# A nanobody against a Bacillales carrier domain

The starting design is a 113-residue nanobody docked against an acidic patch on a carrier domain-containing protein from Bacillales.

Target: MSEQNIKEILRNIILEITEVEDLKDDENFVEDLGVDSMMTIEIVARIEKAFKIEVPESYLTQFTDLNQTYISVKEIMTK

Starting nanobody: QVQLQESGGGLVQPGGSLRLSCAASGTIISSIRMGWYRQAPGKERELVASIFSGGSIRYAESVEGRFTISRDNVKNTLYLQMNSLKPEDTAMYYCRDIRTGSWGQGTQVTVSS

Computed backbone of the complex, before any changes:
């Protein structure tokens, strides 16, 4: 799976859950988009399903924006 | 082309109530995610309440039980009922079309001790 494909899958998950039309790569999920703990749980569940991975709890604090989420997902996938 | 105009701010004593309104044009607020944000002096802007297209509502922990977001689909207007106001609620309050990222100009709420 290409790096661009991974990032676009993540973008679409965020767009759907937050109901935004367009997402800048560095927009903060909490501060700019109002992602709360329940939305975070849904985001993680969709990521786990899309990439067939289990996201360790230690990574949840790193899902601050699309860029950091992408880096974290790549790290998880290579383990 | 989305335009959002807030009103209803003012000066109120602690424990008082205010109702903010946000008249919208260029968008149909019943079909999108709308929200209220606030920014206190020297602080970052924070989401206070949002209502999703399907009607689900989320509140910041600091205002839950005291503030109520609602919308009137006929008037295309978003509301924030603020009860039991505290000095820490003092801020500029902004309406936002969260789907497109468009902001209103804001309305000041001041809760004097």

Residues are numbered sequentially along each chain, not by an antibody scheme. All structures and binding outcomes here are computed, and none has been measured.

The nanobody's CDRs gather around the target loop bearing Glu19 and Glu21. CDR1 Arg33 lies against Glu19 and hydrogen-bonds to the backbone of target Thr18 and Leu33. In CDR2, Phe52 rests on target Glu19 and Met39, Ser53 hydrogen-bonds to Glu19, and Arg58 forms a salt bridge with target Asp36. In CDR3, Arg99 pairs with Glu21, while Arg96 joins framework Tyr37 in bonding to the backbone of target Asp32. Framework Leu47 covers target Gly34, and framework Glu44 sits near the like-charged target Glu31.

Each variant mutates the nanobody and is compared with the baseline, the best design up to that point.

## 1. Ser56→Ile + Arg99→Ser

Ser56 in CDR2 has no steady target contact. Arg99 in CDR3 meets target Glu21 through packing, a salt bridge and a backbone hydrogen bond. The pair is predicted to be tolerated, with binding about unchanged, and the baseline stays. Ile56 also makes no steady contact. Ser99 loses the salt bridge and packing but keeps the backbone bond and adds one to the backbone of target Glu19, which may compensate.

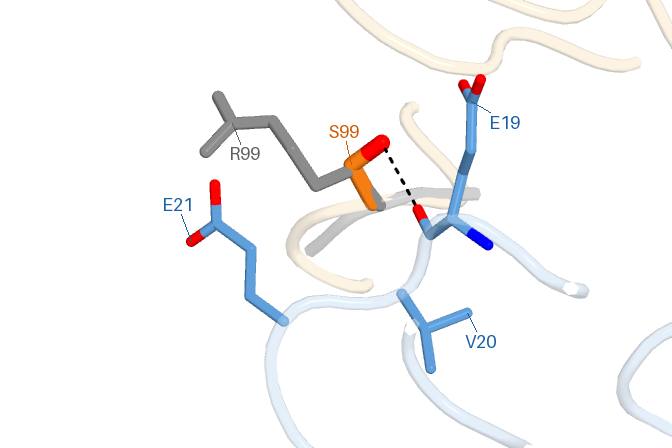
Arg99→Ser beside target Glu19, Val20 and Glu21, with the old side chain gray, the new one orange and target residues blue. Dashes in these pictures mark polar contacts in a single prediction; the description keeps to bonds found in a majority of the models.

## 2. Ile32→Val + Arg99→Ser

CDR1 Ile32 only grazes target Glu19, and Arg99 holds target Glu21 as before. This variant is a better predicted binder and becomes the baseline. Val32 still grazes Glu19, while Ser99 bonds to the backbone of both glutamates and now packs against Glu21. Since Ser99 brought no gain alongside Ile56, the smaller Val32 may help the loops settle, although its own contacts do not show how.

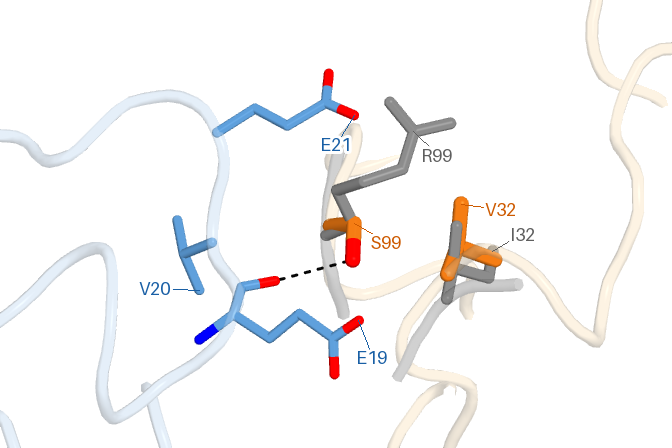
Arg99→Ser and Ile32→Val with target Glu19, Val20 and Glu21.

## 3. Ser31→Tyr + Val32→His

Both CDR1 residues sit at the edge of the interface, brushing target Glu19. Predicted binding is much weaker, and the model finds no reliable docking. Two rings in place of small side chains may crowd the approach to Glu19 or reshape CDR1.

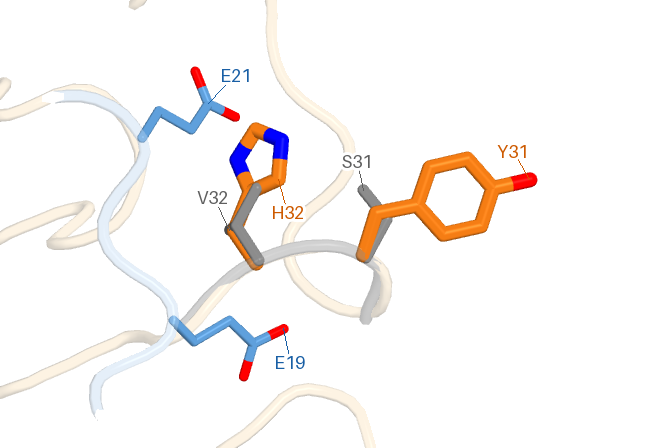
Ser31→Tyr and Val32→His overlaid on the baseline pose, near target Glu19 and Glu21.

## 4. Arg33→Lys + Phe52→Ile

Arg33 lies on target Glu19 and bonds to the target backbone at Thr18 and Leu33. Phe52 now covers target Thr18, Glu19 and Met39. The mutations are predicted to be severely damaging, leaving the binding mode uncertain. Lysine keeps the charge but lacks arginine's broad hydrogen-bonding head, and isoleucine lacks the flat ring. Either loss could be responsible.

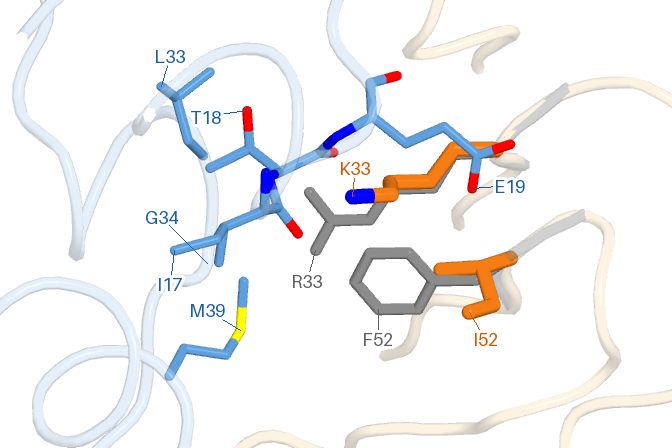
Arg33→Lys and Phe52→Ile overlaid on the baseline pose, with target Ile17, Thr18, Glu19, Leu33, Gly34 and Met39.

## 5. Ser53→Glu + Arg96→Glu

Ser53 hydrogen-bonds to target Glu19 through both backbone and side chain. Arg96 only lightly contacts target Asp32 in this baseline. By the model, the variant is far less likely to bind, and no dependable pose emerges. Repulsion is a plausible cause, since each new carboxylate would face an acidic target residue.

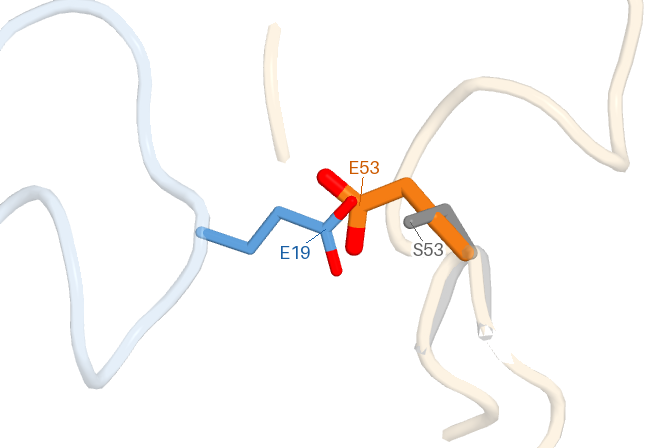
Ser53→Glu overlaid on the baseline pose, next to target Glu19.

## 6. Ile29→Val + Thr100→Lys

Ile29 in CDR1 has no lasting contact with the target, and Thr100 in CDR3 just reaches target Glu21. The pair is predicted to strengthen binding, and both mutations are carried forward. Val29 remains off the interface, while Lys100 forms a salt bridge with Glu21. This restores the charge pairing given up with Arg99 while keeping Ser99's backbone bonds. It is the likelier source of the gain, though neither mutation is tested alone.

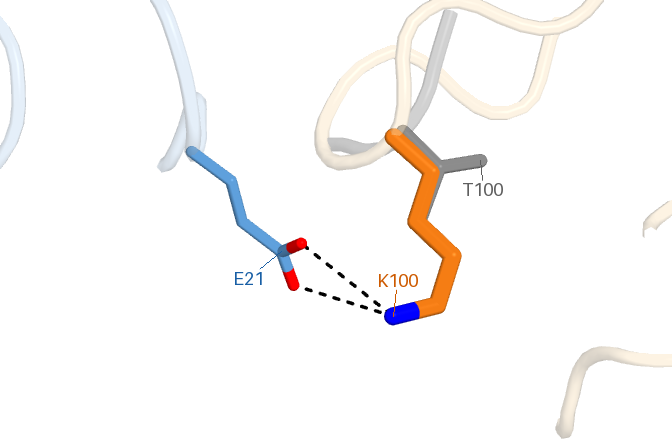
Thr100→Lys beside target Glu21.

## 7. Val32→Gly + Phe52→Leu

Val32 skims target Glu19, and Phe52 spans target Thr18, Glu19 and Met39. The result is a much poorer predicted binder that the model cannot place with confidence. Leucine is hydrophobic but may not cover the same surface as a ring, and glycine may loosen CDR1 right beside Arg33.

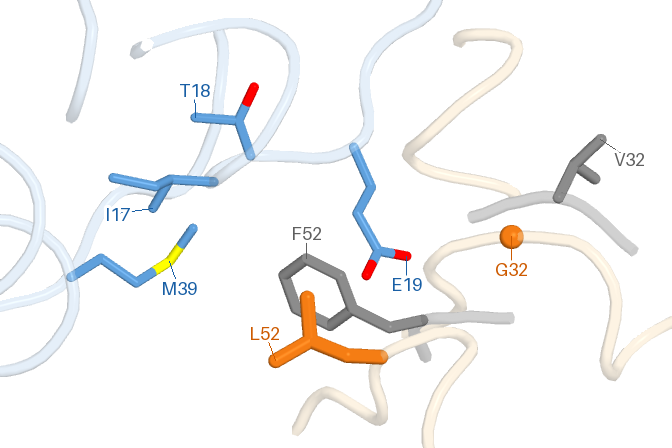
Phe52→Leu and Val32→Gly with target Ile17, Thr18, Glu19 and Met39.

## 8. Phe52→Met + Ser99→Leu

Phe52 supplies the packing around target Met39, while Ser99 bonds to the target backbone at Glu19 and Glu21. Predicted binding is far weaker, with no convincing complex. Flexible methionine may be a poor substitute for a rigid aromatic face, and leucine has no hydroxyl to offer the Glu19 backbone.

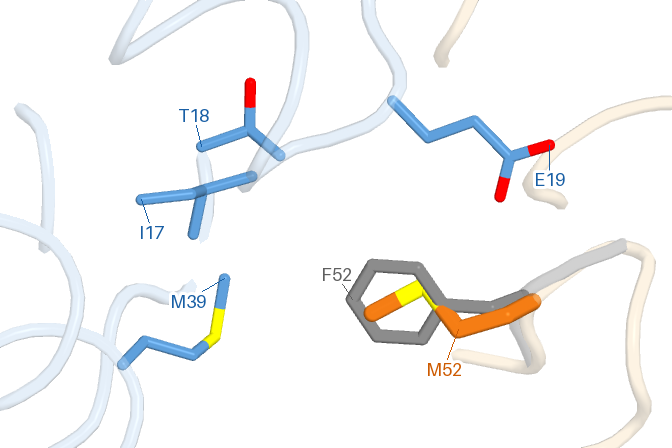
Phe52→Met overlaid on the baseline pose, with target Ile17, Thr18, Glu19 and Met39.

## 9. Phe52→Gln + Ser53→Trp

These CDR2 neighbours share target Glu19, with Phe52 packing against it and Ser53 hydrogen-bonding to it. Replacing them is predicted to weaken binding sharply, and the docking becomes unreliable. The variant puts a polar amide by target Met39 and a bulky ring where a hydroxyl met a carboxylate, so it probably mismatches both sites.

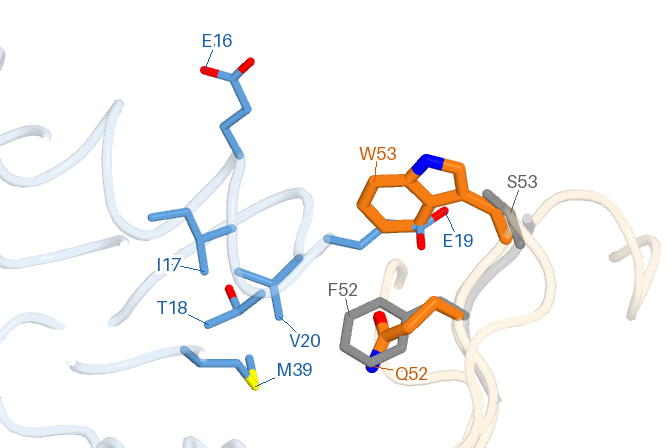
Ser53→Trp and Phe52→Gln overlaid on the baseline pose, with target Glu16 through Val20 and Met39.

## 10. Ser31→Leu + Ile98→Leu

Ser31 brushes target Glu19, and CDR3 Ile98 brushes target Val20. This variant is a far poorer predicted binder, although it still docks. Leu31 makes no steady contact, and Leu98 lightly touches target Val20, Leu33 and Gly34. Elsewhere, Phe52 loses its packing on target Thr18, and Ser99 its packing on target Glu21. The loops may have shifted, but these modest changes do not fully explain so large a drop.

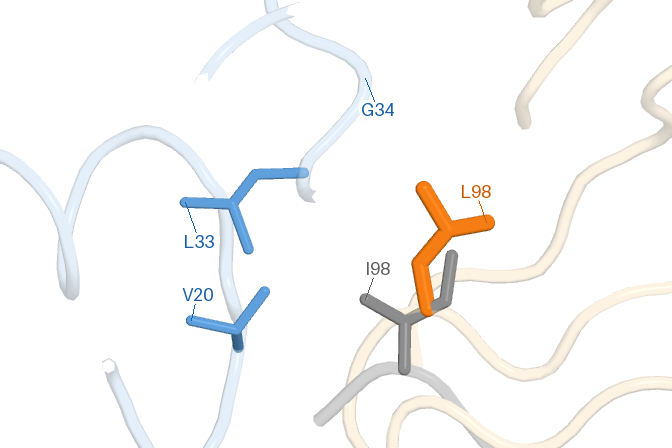
Ile98→Leu with target Val20, Leu33 and Gly34.

## 11. Arg58→Tyr + Ile98→Arg

Arg58 is salt-bridged to target Asp36, and Ile98 sits at the edge of target Val20. The model rates binding as much less likely and settles on no trustworthy pose. Tyrosine cannot replace the charge pair, and Arg98 would bring a charge toward the nonpolar target residues Val20 and Leu33. Even an acidic target may not welcome positive charge everywhere.

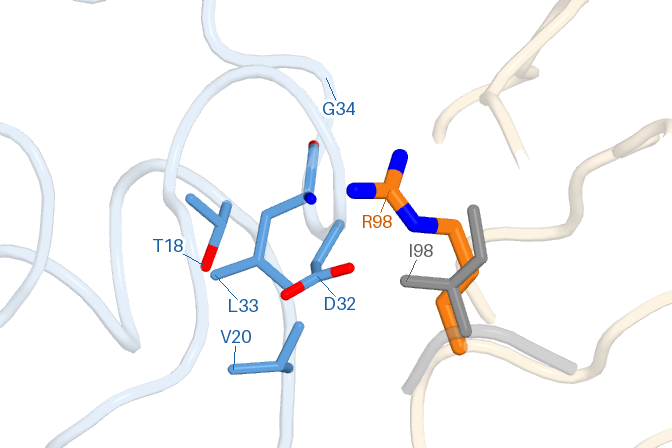
Ile98→Arg overlaid on the baseline pose, with target Thr18, Val20, Asp32, Leu33 and Gly34.

## 12. Arg58→Pro + Ser99→Val

Arg58 pairs with target Asp36 on one side of the site, and Ser99 holds the target's Glu19–Glu21 backbone on the other. The combination is predicted to be highly damaging, and its placement is uncertain. Proline removes the charge and may distort the strand, while valine removes the hydroxyl, so both attachments probably suffer.

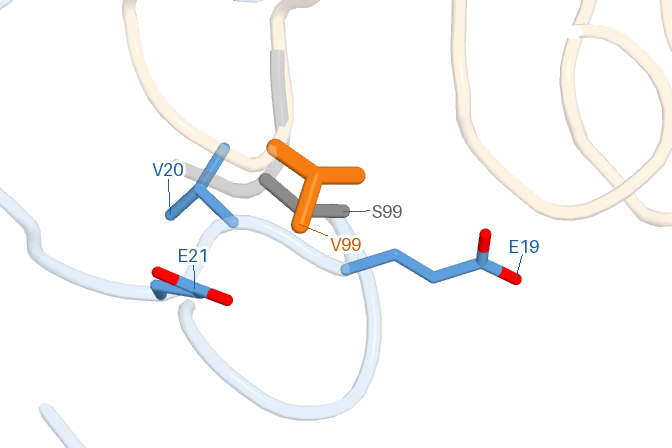
Ser99→Val with target Glu19, Val20 and Glu21.

## 13. Arg33→Gln + Ile98→Leu

Arg33 bonds to the backbone of target Thr18 and Leu33, whereas Ile98 makes only glancing contact with target Val20. Predicted binding is much weaker, without a credible pose. Shorter, neutral glutamine may be unable to bridge the two stretches of target backbone. Leu98 also appears in the weak variant 10, however, so it may share the blame.

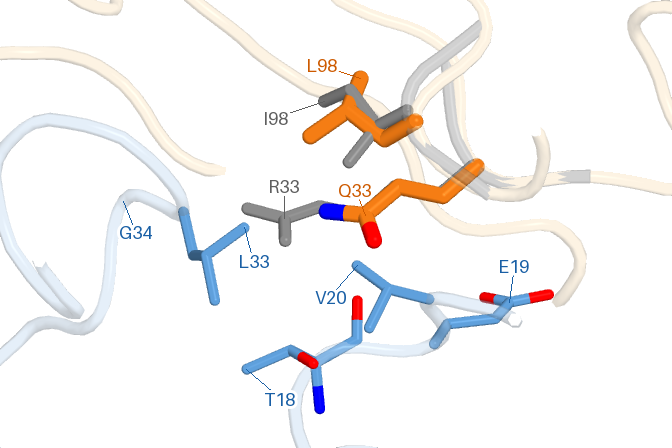
Arg33→Gln and Ile98→Leu overlaid on the baseline pose, with target Thr18, Glu19, Val20, Leu33 and Gly34.

## 14. Ser53→Arg + Arg58→Asn

Within CDR2, Ser53 hydrogen-bonds to target Glu19 and Arg58 pairs with target Asp36. The mutations are predicted to weaken binding greatly, though the complex still forms. Arg53 keeps the backbone bond to Glu19 and adds packing and a salt bridge there. Asn58 bonds to the backbone of target Gly34 but loses Asp36, and Ser99 no longer packs on target Glu21. The new salt bridge apparently cannot make up for the contacts surrendered.

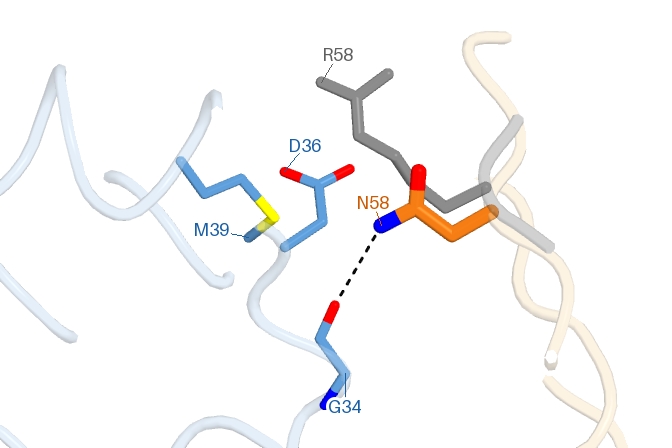
Arg58→Asn with target Gly34, Asp36 and Met39.

## 15. Arg58→Tyr + Arg96→Tyr

Arg58 engages the side chain of target Asp36, and Arg96 now bonds to the backbone of target Asp32. The variant is far less likely to bind, by the model, and has no well-defined pose. Removing two positive charges probably erodes the attraction to this acidic face. Like the other Arg58 replacements, it gives up the Asp36 salt bridge.

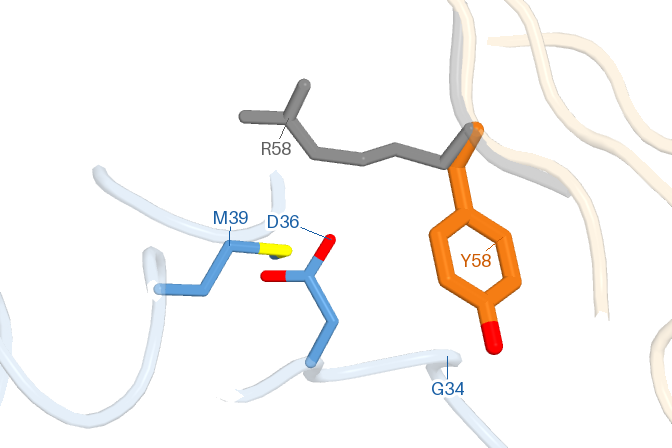
Arg58→Tyr overlaid on the baseline pose, with target Gly34, Asp36 and Met39.

## 16. Ile98→Phe + Ser99→Arg

Ile98 grazes target Val20, while Ser99 bonds to the target backbone on either side of it. Together the mutations make a much poorer predicted binder. Phe98 packs against Val20 and forms a backbone bond with target Glu21, but Arg99 merely skims Glu19 and Glu21. The two larger side chains seem to shift CDR3 along the target loop, at the expense of position 99's bonds.

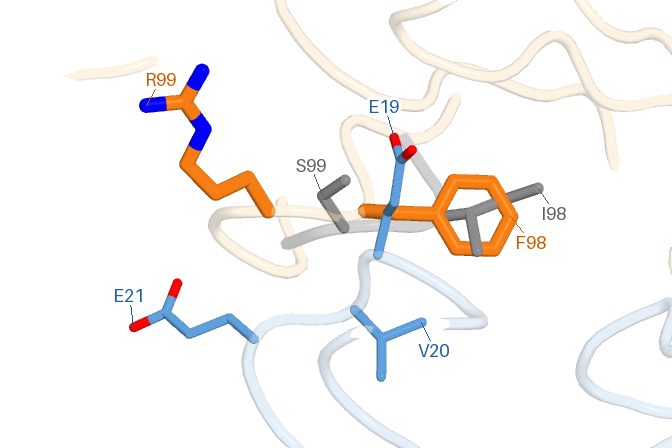
Ser99→Arg and Ile98→Phe with target Glu19, Val20 and Glu21.

## 17. Ser56→Ile + Ile98→Met

Ser56 has no steady partner on the target, and Ile98 has only its light contact with target Val20. The pair is predicted to be advantageous and becomes the baseline. Ile56 stays out of contact, while Met98 lightly touches target Val20, Leu33 and Gly34. Arg33 trades its backbone bond to target Thr18 for one to Gly34 and stops packing on target Glu19. Lys100 gains packing on target Glu21, and Tyr37 loses its bond to target Asp32.

Ile56 brought no gain in variant 1, which suggests that unbranched, flexible Met98 lets the interface reseat. Leu98 reached the same target residues, so those light contacts alone do not explain the result.

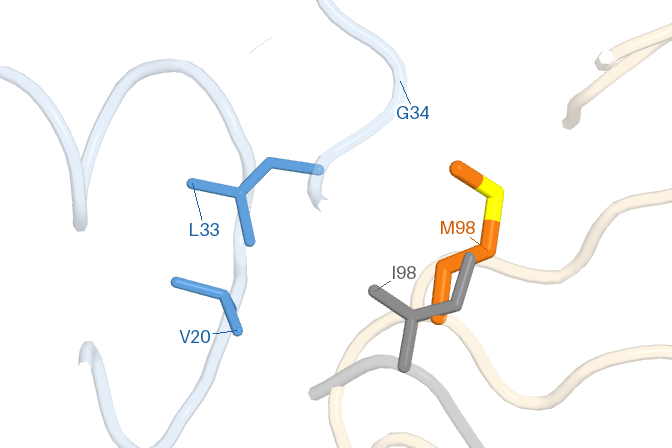
Ile98→Met with target Val20, Leu33 and Gly34.

## 18. Met98→Ile + Ser99→Arg

Met98 brushes target Val20, Leu33 and Gly34, and Ser99 holds the target's Glu19–Glu21 backbone. Restoring the starting residues makes predicted binding much weaker. Ile98 grazes only Glu19 and Val20. Arg99 regains its salt bridge with Glu21 but lacks serine's bond to Glu19, and Arg33 and Tyr37 return to their earlier contacts. That reversal, with Ile56 still present, points to CDR3 as the cause of the reseating. With Lys100 available to pair with Glu21, Arg99's charge may add little.

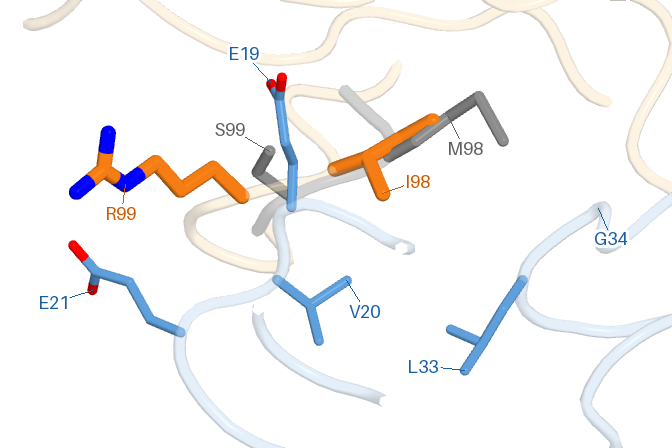
Ser99→Arg and Met98→Ile with target Glu19, Val20, Glu21, Leu33 and Gly34.

## 19. Met98→His + Ser99→Asn

Met98 lies near target Val20 and Leu33, next to Ser99's backbone bonds with target Glu19 and Glu21. The pair is predicted to be very damaging, and no reliable complex results. Histidine is rigid and polar for that nonpolar spot, and asparagine may be too long to reproduce serine's hydrogen bond.

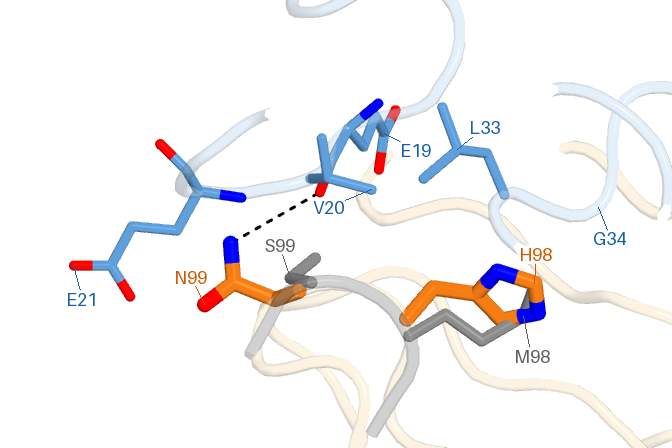
Ser99→Asn and Met98→His with target Glu19, Val20, Glu21, Leu33 and Gly34.

## The final design

The best design is variant 17, which carries Ile29→Val + Ile32→Val + Ser56→Ile + Ile98→Met + Arg99→Ser + Thr100→Lys. It is a far better predicted binder than the start, with a confidently modelled interface.

Final nanobody: QVQLQESGGGLVQPGGSLRLSCAASGTIVSSVRMGWYRQAPGKERELVASIFSGGIIRYAESVEGRFTISRDNVKNTLYLQMNSLKPEDTAMYYCRDMSKGSWGQGTQVTVSS

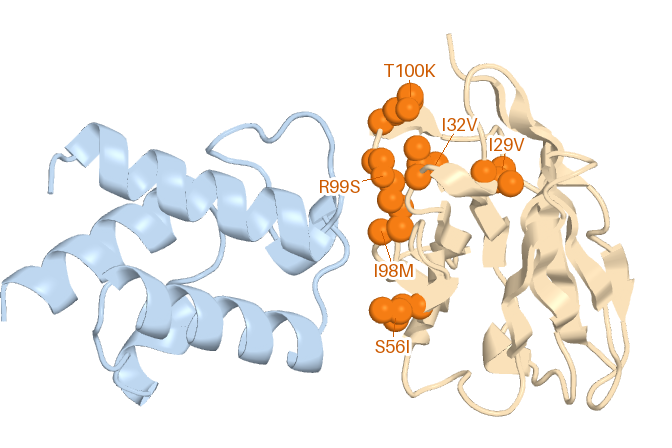
The final complex, with the target pale blue, the nanobody pale orange and side chains that differ from the start as orange spheres.

## What this target wants

The predictions favor positive charge in specific places. Nanobody Arg58 pairs with target Asp36 and packs on Met38, and Lys100 pairs with target Glu21. Arg33 bonds to the backbone of target Leu33 and Gly34 and rests on Met39, while Arg96 bonds to the backbone of target Asp32.

Along the target's Glu19–Glu21 loop, they favor small hydrogen-bonding side chains, namely Ser53 and Ser99. The nonpolar contacts suit aromatic Phe52 over target Glu19 and Met39, flexible Met98 near target Val20 and Leu33, and Leu47 over target Gly34. Nanobody Glu44 remains near target Glu31, a possible repulsion that no variant tests.

The predictions argue against adding acids opposite the target's carboxylates, enlarging nanobody positions 31 and 32, or replacing Arg33, Phe52 or Arg58. Extra salt bridges at 53 or 99 do not rescue the variants that make them. Because every variant changes two residues, these preferences are inferences, and they are firmest where several variants agree, as at Phe52 and Arg58.